Target, a DUF1735 domain-containing protein from Siphonobacter: MKRLFLVLALLSAGIGFYSCTPEPHFDNVPVITFESISKNTKLDGFGNKTDSLVIAVKFQDGDGDLGVSSTLKEDSLLYKTTYNYQVRTFRQVKGAPVEISQTISNSGNFPRLRDDNKIGPIEGTLSRAILIYPGTVPKNDTLSFKIKIMDRARNVSNEISTTQVVVNQ

Starting nanobody, numbered sequentially along the chain: QVQLVEYGGGSVQAGGYLRLSCVASGSLSNFLVMGWYRQAPGKERELVASITIGGGTNYADSVKGRFTISRDNAKNTVYLQMNSLKPEDTAVYYCAARRLSNPPRDYWGQGTQVTVSS

In silico complex, binder last:
């Protein structure tokens, strides 16, 4: 009886030691990093030669409360006055970036990145298209973008910058 | 919720004119492009004219020089001035708009009838 009890105590202590590993932990404030910007030029349904600029960002969020559902009323109420994908647009003018402050809202909303009610960390890649139409910027203009995202708790991520892209060619 | 409502349809003799209006329920600054489509009986829906947020315009070849698209941001309204109307302009005219989203999202009005008699 005493020998079996000592073996169980040693096994319990050993098991507890091996099961005590750190779990991954993300901040509840979302964090993003720039992945890519790519351009596809095509004629759209409105008869305009347009550039579709697909911006990919990597994200991490500790509580997984990213995105809004178009079918959930509570989500729509959260974002009545602001967007969860926030874009600042820059033109190269004489070799310097100049923010375009008023022409096109490239900001918008992305959908919920979880399809369940679970709380917990998520990570992945968020891709979003920005459409560049004739007359919105000069022909052969060079653009770059700064991106932030906001979770449903209204925490705002760090801001990332894209590389440059030539548009309206 | 975005809604687009067309006004100004009706009947007119060939050589006449009409002005269509499309009133948006939200700010026009939320749209990258707005336009007018038409669909005649037994035909596919076709683009008539479009205007970008930056003021760039595009017209179908069949309406160039006769139709003019314009926008008034203060009134949240897009107009189609249709001059020198022909019987082949007879159609239901639809307002359409594209909002930037991922993916981009299009919105349509209910349509207004334009009838041009010879």
């Amino acid at each position: 009886m005493k020998r079996l009890f000592l073996v169980l105590a040693l096994l319990s202590a050993g098991i507890g030691f091996y099961s005590c590993t750190p779990e991954p932990h993300f901040d509840n404030v979302p964090v993003i990093t720039f992945e890519s910007i790519s351009k596809n030029t095509k004629l759209d349904g409105f008869g305009n030669k347009t550039d579709s600029l697909v911006i990919a960002v990597k994200f991490q969020d500790g509580d997984g409360d990213l995105g809004v559902s178009s079918t959930l009323k509570e989500d729509s109420l959260l974002y009545k006055t602001t967007y969860n994908y926030q874009v600042r647009t820059f033109r190269q003018v004489k070799g310097a970036p100049v923010e375009i402050s008023q022409t096109i809202s490239n900001s918008g909303n992305f959908p919920r990145l979880r399809d369940d009610n679970k709380i917990g960390p998520i990570e992945g890649t968020l891709s979003r298209a920005i459409l560049i139409y004739p007359g919105t910027v000069p022909k052969n203009d060079t653009l770059s973008f700064k991106i932030k995202i906001m979770d449903r708790a209204r925490n705002v991520s760090n801001e990332i910058s894209t590389t440059q892209v030539v548009v309206n060619q | 919720q975005v809604q687009l409502v067309e006004y100004g349809g009706g009947s007119v003799q060939a050589g006449g004119y009409l002005r269509l209006s499309c009133v948006a329920s939200g700010s026009l600054s939320n749209f990258l492009v707005m336009g007018w489509y038409r669909q005649a009986p037994g035909k596919e829906r076709e683009l008539v004219a479009s205007i970008t947020i930056g003021g760039g315009t595009n017209y179908a070849d069949s309406v160039k020089g006769r139709f003019t698209i314009s926008r008034d941001n203060a009134k949240n309204t897009v107009y189609l001035q249709m001059n020198s109307l022909k019987p082949e302009d007879t159609a239901v005219y639809y307002c359409a708009a594209r909002r930037l989203s991922n993916p981009p999202r299009d919105y349509w009005g209910q349509g207004t009838q334009v009838t041009v008699s010879s």

The site combines strand and loop residues of the target. Initially, binder V33, Y37, L47, S50, A96 and R98 surround target F46, while Y37, S50 and N58 hydrogen-bond to the target backbone from G45 to G47. Binder L32 rests against target Y133, and binder R98 forms a salt bridge with target D44. All structures and effects described here are predicted, and none is measured.

## Candidate 1

G56S + L100S increases predicted affinity. Neither binder position had a steady contact before. Now S56 in CDR2 meets target P134 and S100 in CDR3 grazes target I104, although binder R98 loses its salt bridge. Either mutation could account for the gain, and the pair becomes the working design.

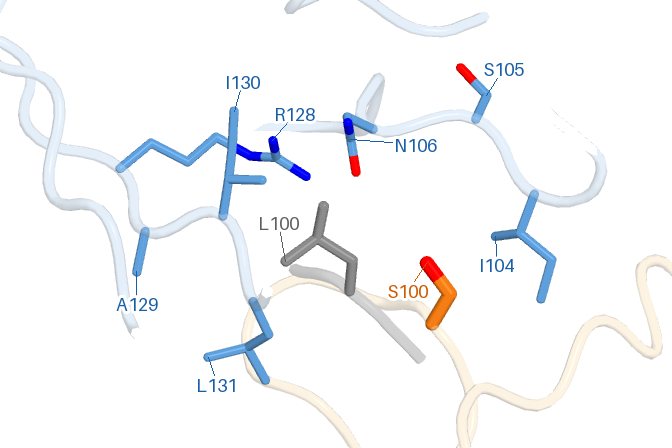
L100S near target I104, S105 and R128, with the old side chain gray, the new one orange and target residues blue. These views use one predicted model apiece and draw its polar contacts as dashes; the discussion ignores those that don't recur across predictions.

## Candidate 2

G54N gives a poorer predicted binder. The CDR2 glycine only skirted target P134 to T136, whereas asparagine contacts G135 and hydrogen-bonds to T136. Binder S56 gains a bond to the target P134 backbone and the R98 salt bridge returns, but binder T52 loses its own bond to P134, which may matter more.

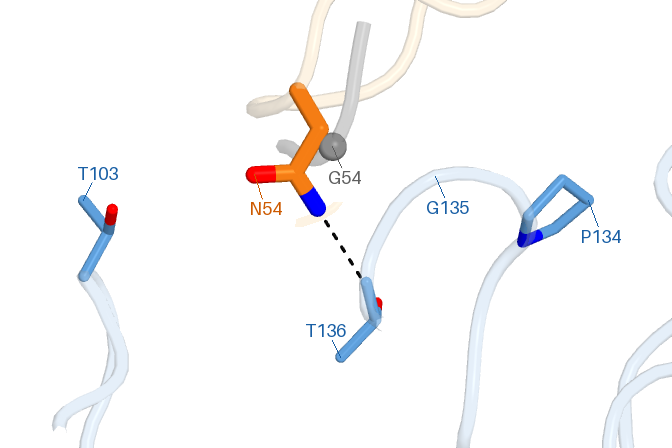
G54N beside target P134, G135 and T136.

## Candidate 3

With T52I, predicted affinity decreases. Isoleucine keeps this CDR2 position against target Y133 and P134 but lacks threonine's hydroxyl, the likely source of the hydrogen bond to the P134 backbone. Binder S56 also loses touch with that proline.

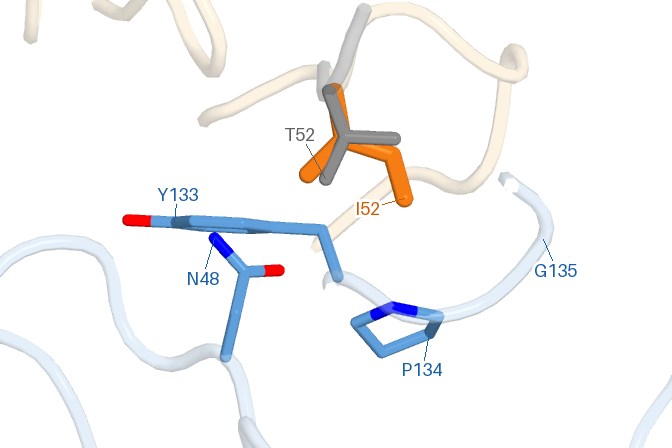
T52I among target N48, Y133 and P134.

## Candidate 4

F31S + S56T is a better predicted binder and becomes the working design. CDR1 position 31 only brushes target I104 with either side chain. T56 keeps the contact with target P134 and adds a hydrogen bond to its backbone, while binder N58 loses one to target G47. Threonine's branch may orient the hydroxyl well, though its effect is not isolated.

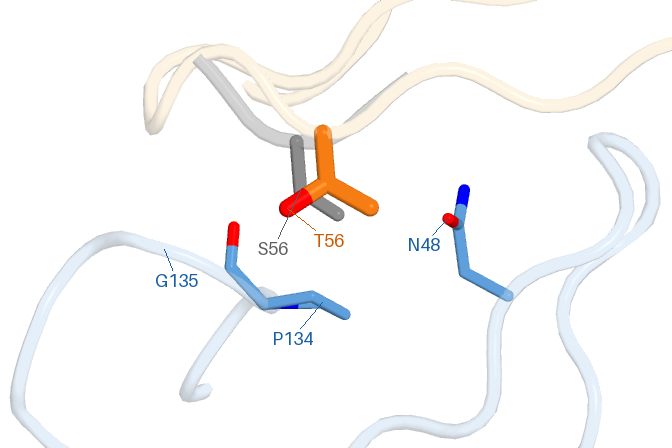
S56T near target N48 and P134.

## Candidate 5

Predicted affinity decreases sharply with S29G + V33I, and no reliable pose emerges. In CDR1, S29 was marginal to target T103 and I104, while V33 touched both target F46 and Y133. Isoleucine may crowd those rings, or glycine may loosen the loop.

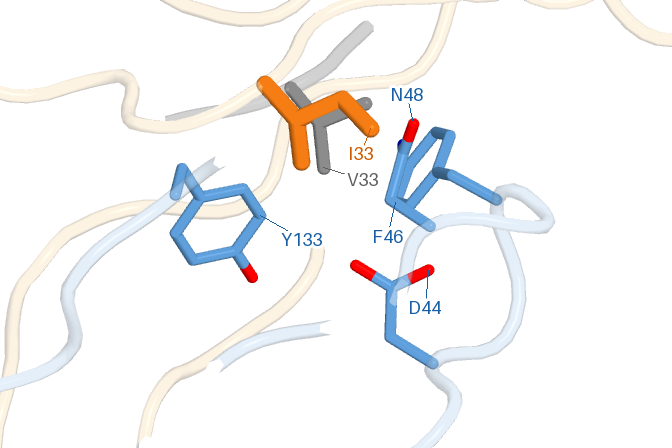
V33I near target F46 and Y133.

## Candidate 6

A96S + D106G, both in CDR3, yields a much poorer predicted binder that cannot be placed with confidence. A96 lay against target F46, and D106 grazed it. A hydroxyl may suit this nonpolar contact badly, although the glycine could also unsettle the loop.

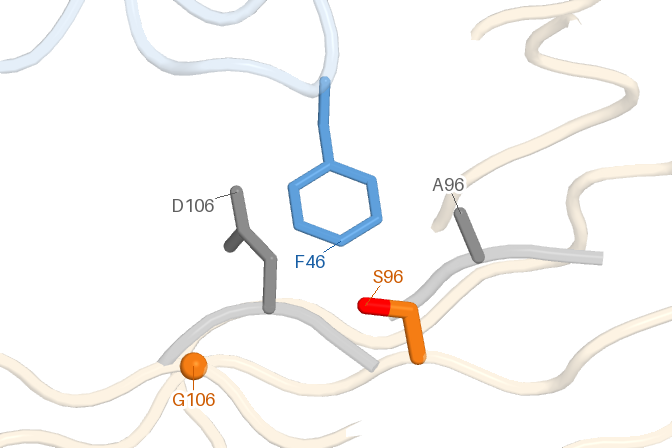
A96S + D106G around target F46.

## Candidate 7

L32I + N102K greatly decreases predicted affinity and leaves the pose uncertain. L32 in CDR1 contacted target I104 and Y133, a fit that different branching could spoil. N102 in CDR3 lay against target R128, which could repel a lysine.

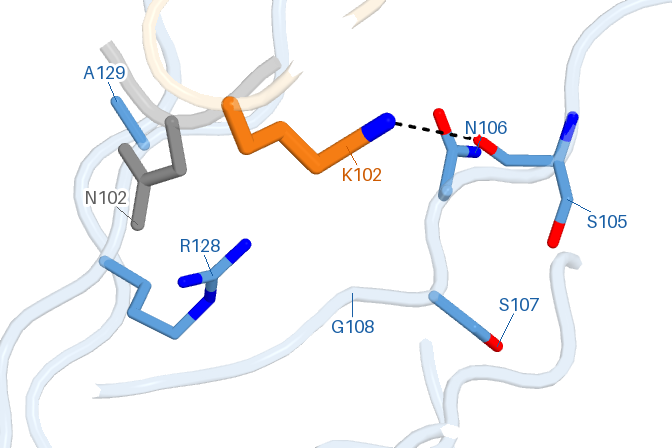
N102K near target S107 and R128.

## Candidate 8

S50R + R98Y is a far poorer predicted binder, with no dependable pose. S50 in CDR2 and R98 in CDR3 both bordered target F46, and S50 also hydrogen-bonded to its backbone. The space there may be too tight for a long arginine or a rigid tyrosine ring.

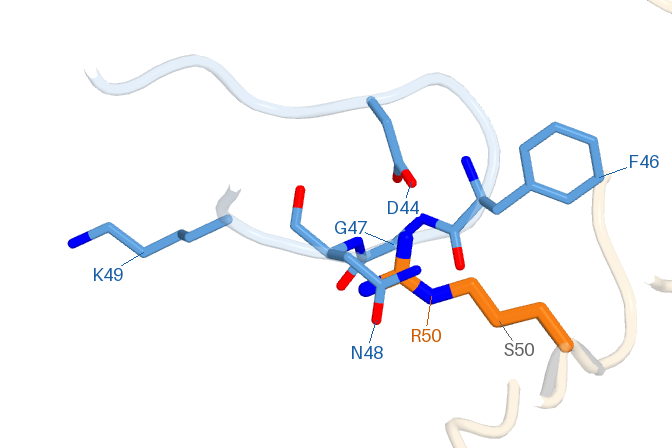
S50R near target F46, G47 and N48, with the variant laid onto the earlier pose.

## Candidate 9

For S29D + G54E, predicted affinity decreases steeply and the binding mode is unresolved. S29 in CDR1 sat at the fringe of target T103 and I104, and G54 in CDR2 at that of target P134 to T136. These uncharged segments offer carboxylates no obvious partner, but such faint contacts explain little.

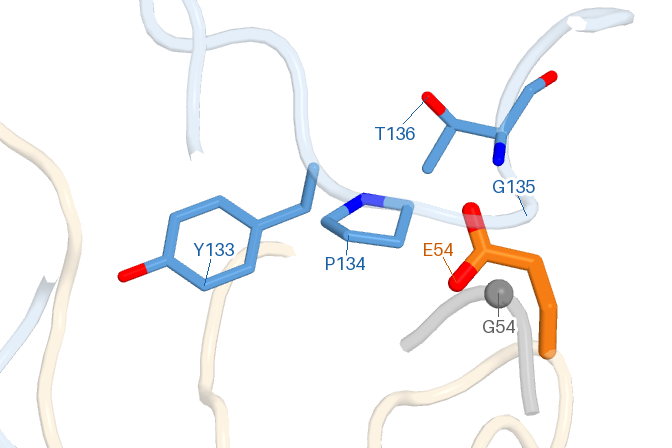
G54E near target P134 to T136, with the variant laid onto the earlier pose.

## Candidate 10

The CDR3 pair R98L + S100T makes a much poorer predicted binder. Position 98 leaves target F46 for Y133, position 100 retreats from firm to glancing contact with target I104, and binder N58 separates from target G47. Reduced cover around F46 and G47 is a plausible cause.

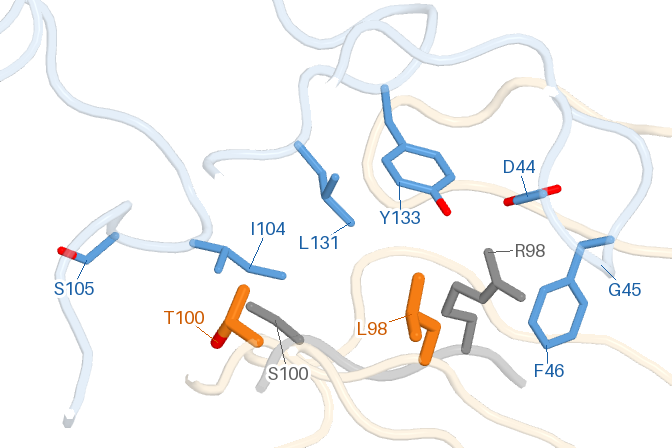
R98L + S100T near target F46, I104 and Y133.

## Candidate 11

G54S decreases predicted affinity. Where the CDR2 glycine made little contact, serine meets target G135 and hydrogen-bonds to the P134 backbone. The R98 salt bridge reappears, but binder S100 leaves target I104 and binder T52 again loses its bond to P134. As with asparagine, a side chain here seems to disturb T52.

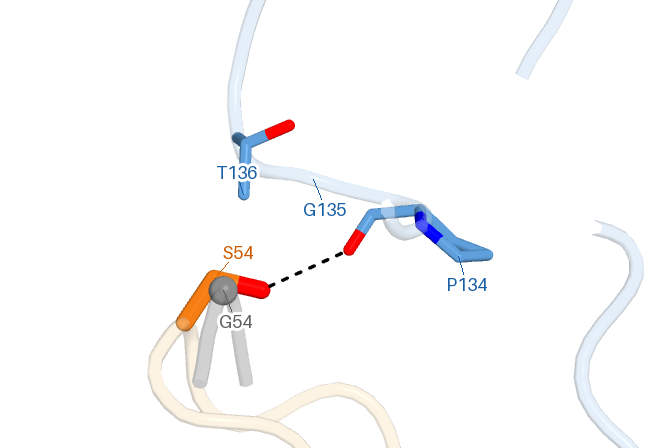
G54S beside target P134, G135 and T136.

## Candidate 12

A poorer predicted binder results from N58Y + A97Y. In CDR2, Y58 still lies against target G47 but lacks asparagine's hydrogen bond to target N48, a possible cause of the decline. CDR3 position 97 stays peripheral to target F46, and a new bond from binder R98 to target Y133 does not compensate.

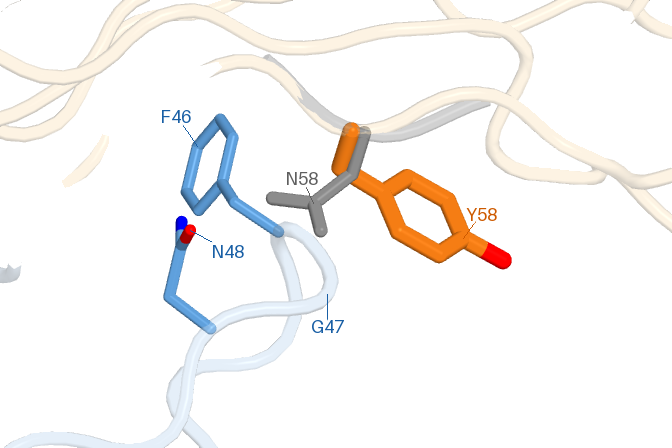
N58Y beside target F46, G47 and N48.

## Candidate 13

Predicted affinity decreases with R98K in CDR3. Lysine retains the positive charge and the contact with target F46, and also touches target D44, so the contacts do not explain the decline. Arginine's broad, flat guanidinium group may simply fit better.

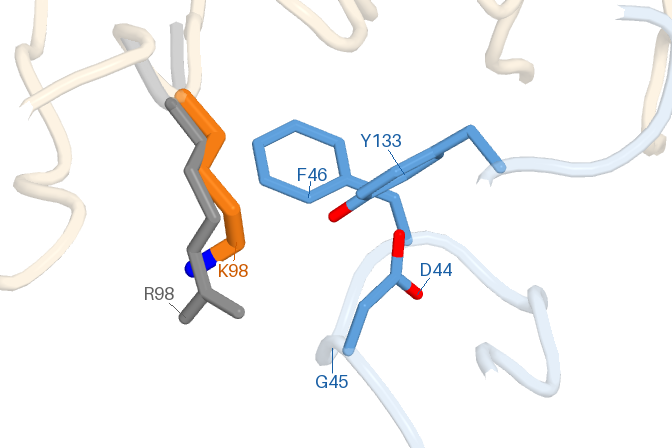
R98K near target D44, F46 and Y133.

## Candidate 14

G35A + A97G is a poorer predicted binder. In CDR1, A35 presses on target F46 more than glycine did, while CDR3 position 97 remains marginal. Binder D106 gains contact with F46, and binder N58 bonds to the target G47 backbone. However, binder A96 leaves F46 and binder P104 leaves target L131, suggesting that CDR3 is displaced.

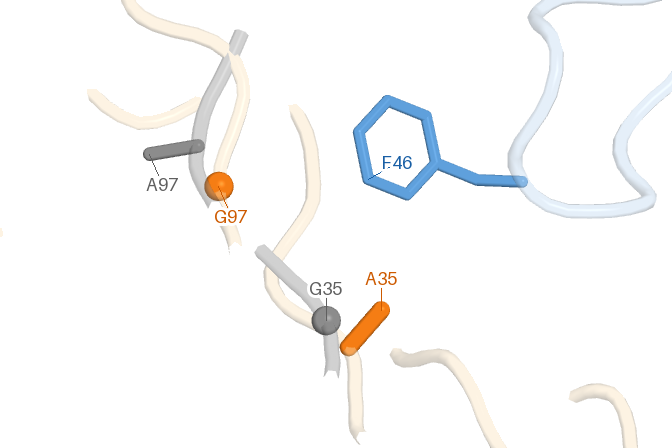
G35A + A97G around target F46.

## Candidate 15

P104E increases predicted affinity and is carried into the working design. The CDR3 proline rested on target L131, whereas glutamate has no steady partner. Instead, binder L28 in CDR1 now meets target T81 and T82 and forms a backbone hydrogen bond with target Y83. The benefit appears indirect, perhaps because removing proline's constraint lets the loops settle differently.

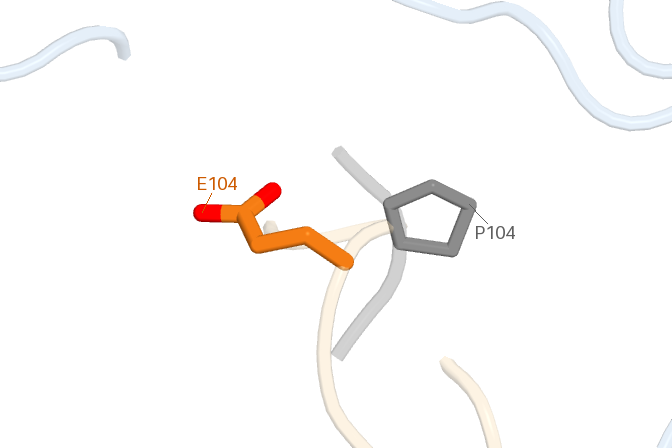
P104E, with the old binder laid onto the new pose and no target residue close enough to be drawn.

## Candidate 16

With T52L + P103W, predicted affinity decreases greatly. In CDR2, L52 touches target N48, Y133 and P134 but lacks threonine's hydrogen bond. In CDR3, W103 keeps target R128 and trades L131 for N109 and F110. The pose shifts, and binder R98 engages target D44, F46 and Y133, while binder L28 loses target T81 to Y83. The added bulk may pull CDR1 off that patch.

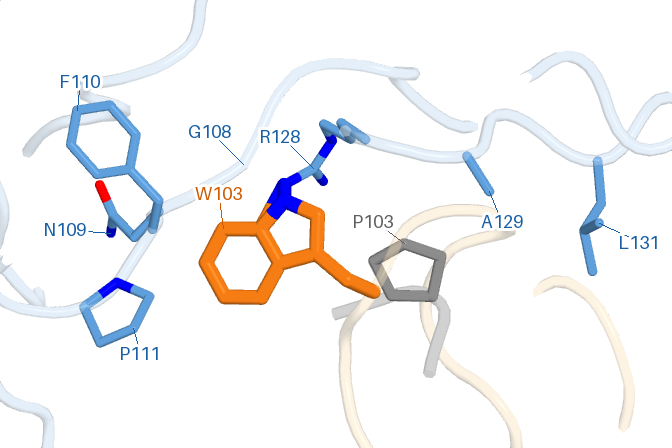
P103W near target N109, F110, R128 and L131.

## Candidate 17

S50Y gives a far poorer predicted binder, without a trustworthy pose. The CDR2 serine fitted against target F46 and hydrogen-bonded to its backbone. Tyrosine probably cannot fit there or place its hydroxyl equivalently, which is consistent with the earlier S50R candidate.

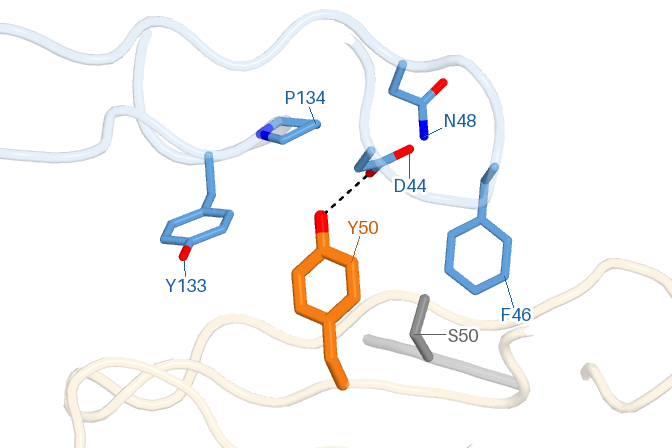
S50Y near target F46, N48 and Y133.

## What the predictions favor

The best design is candidate 15, which carries F31S + G56T + L100S + P104E relative to the start. It is a far better predicted binder, although its modelled interface is only moderately confident.

Final sequence: QVQLVEYGGGSVQAGGYLRLSCVASGSLSNSLVMGWYRQAPGKERELVASITIGGTTNYADSVKGRFTISRDNAKNTVYLQMNSLKPEDTAVYYCAARRSSNPERDYWGQGTQVTVSS

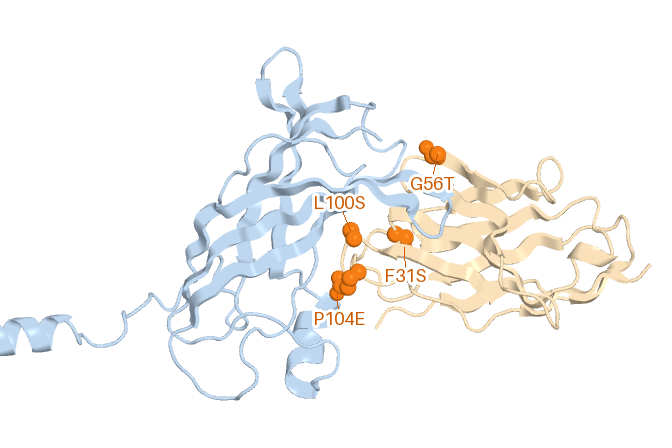
The final complex, with the target pale blue, the binder pale orange and side chains that differ from the start as orange spheres.

The predictions favor enclosing target F46 with binder V33, L47, A96 and a small, hydrogen-bonding S50, while binder Y37 and N58 supply polar contacts along target G45 to N48. Binder L32 and V33 provide nonpolar surface for target Y133. At target P134, the preferred arrangement is threonine at binder positions 52 and 56, both bonding to the backbone, with glycine at 54.

In CDR3, the predictions favor arginine at 98 and glutamate over proline at 104. Binder R98 and P103 cover target L131, and binder S100 and S101 make backbone hydrogen bonds with target R128. In CDR1, the L28 and S29 backbone bonds to target Y83, and the leucine side chain lies along target T81 to Y83.

The changes to avoid are bulk at binder position 50, a side chain at 54 and loss of the hydroxyl at 52. The salt bridge to target D44 appears dispensable, since every candidate that regains it is a poorer predicted binder.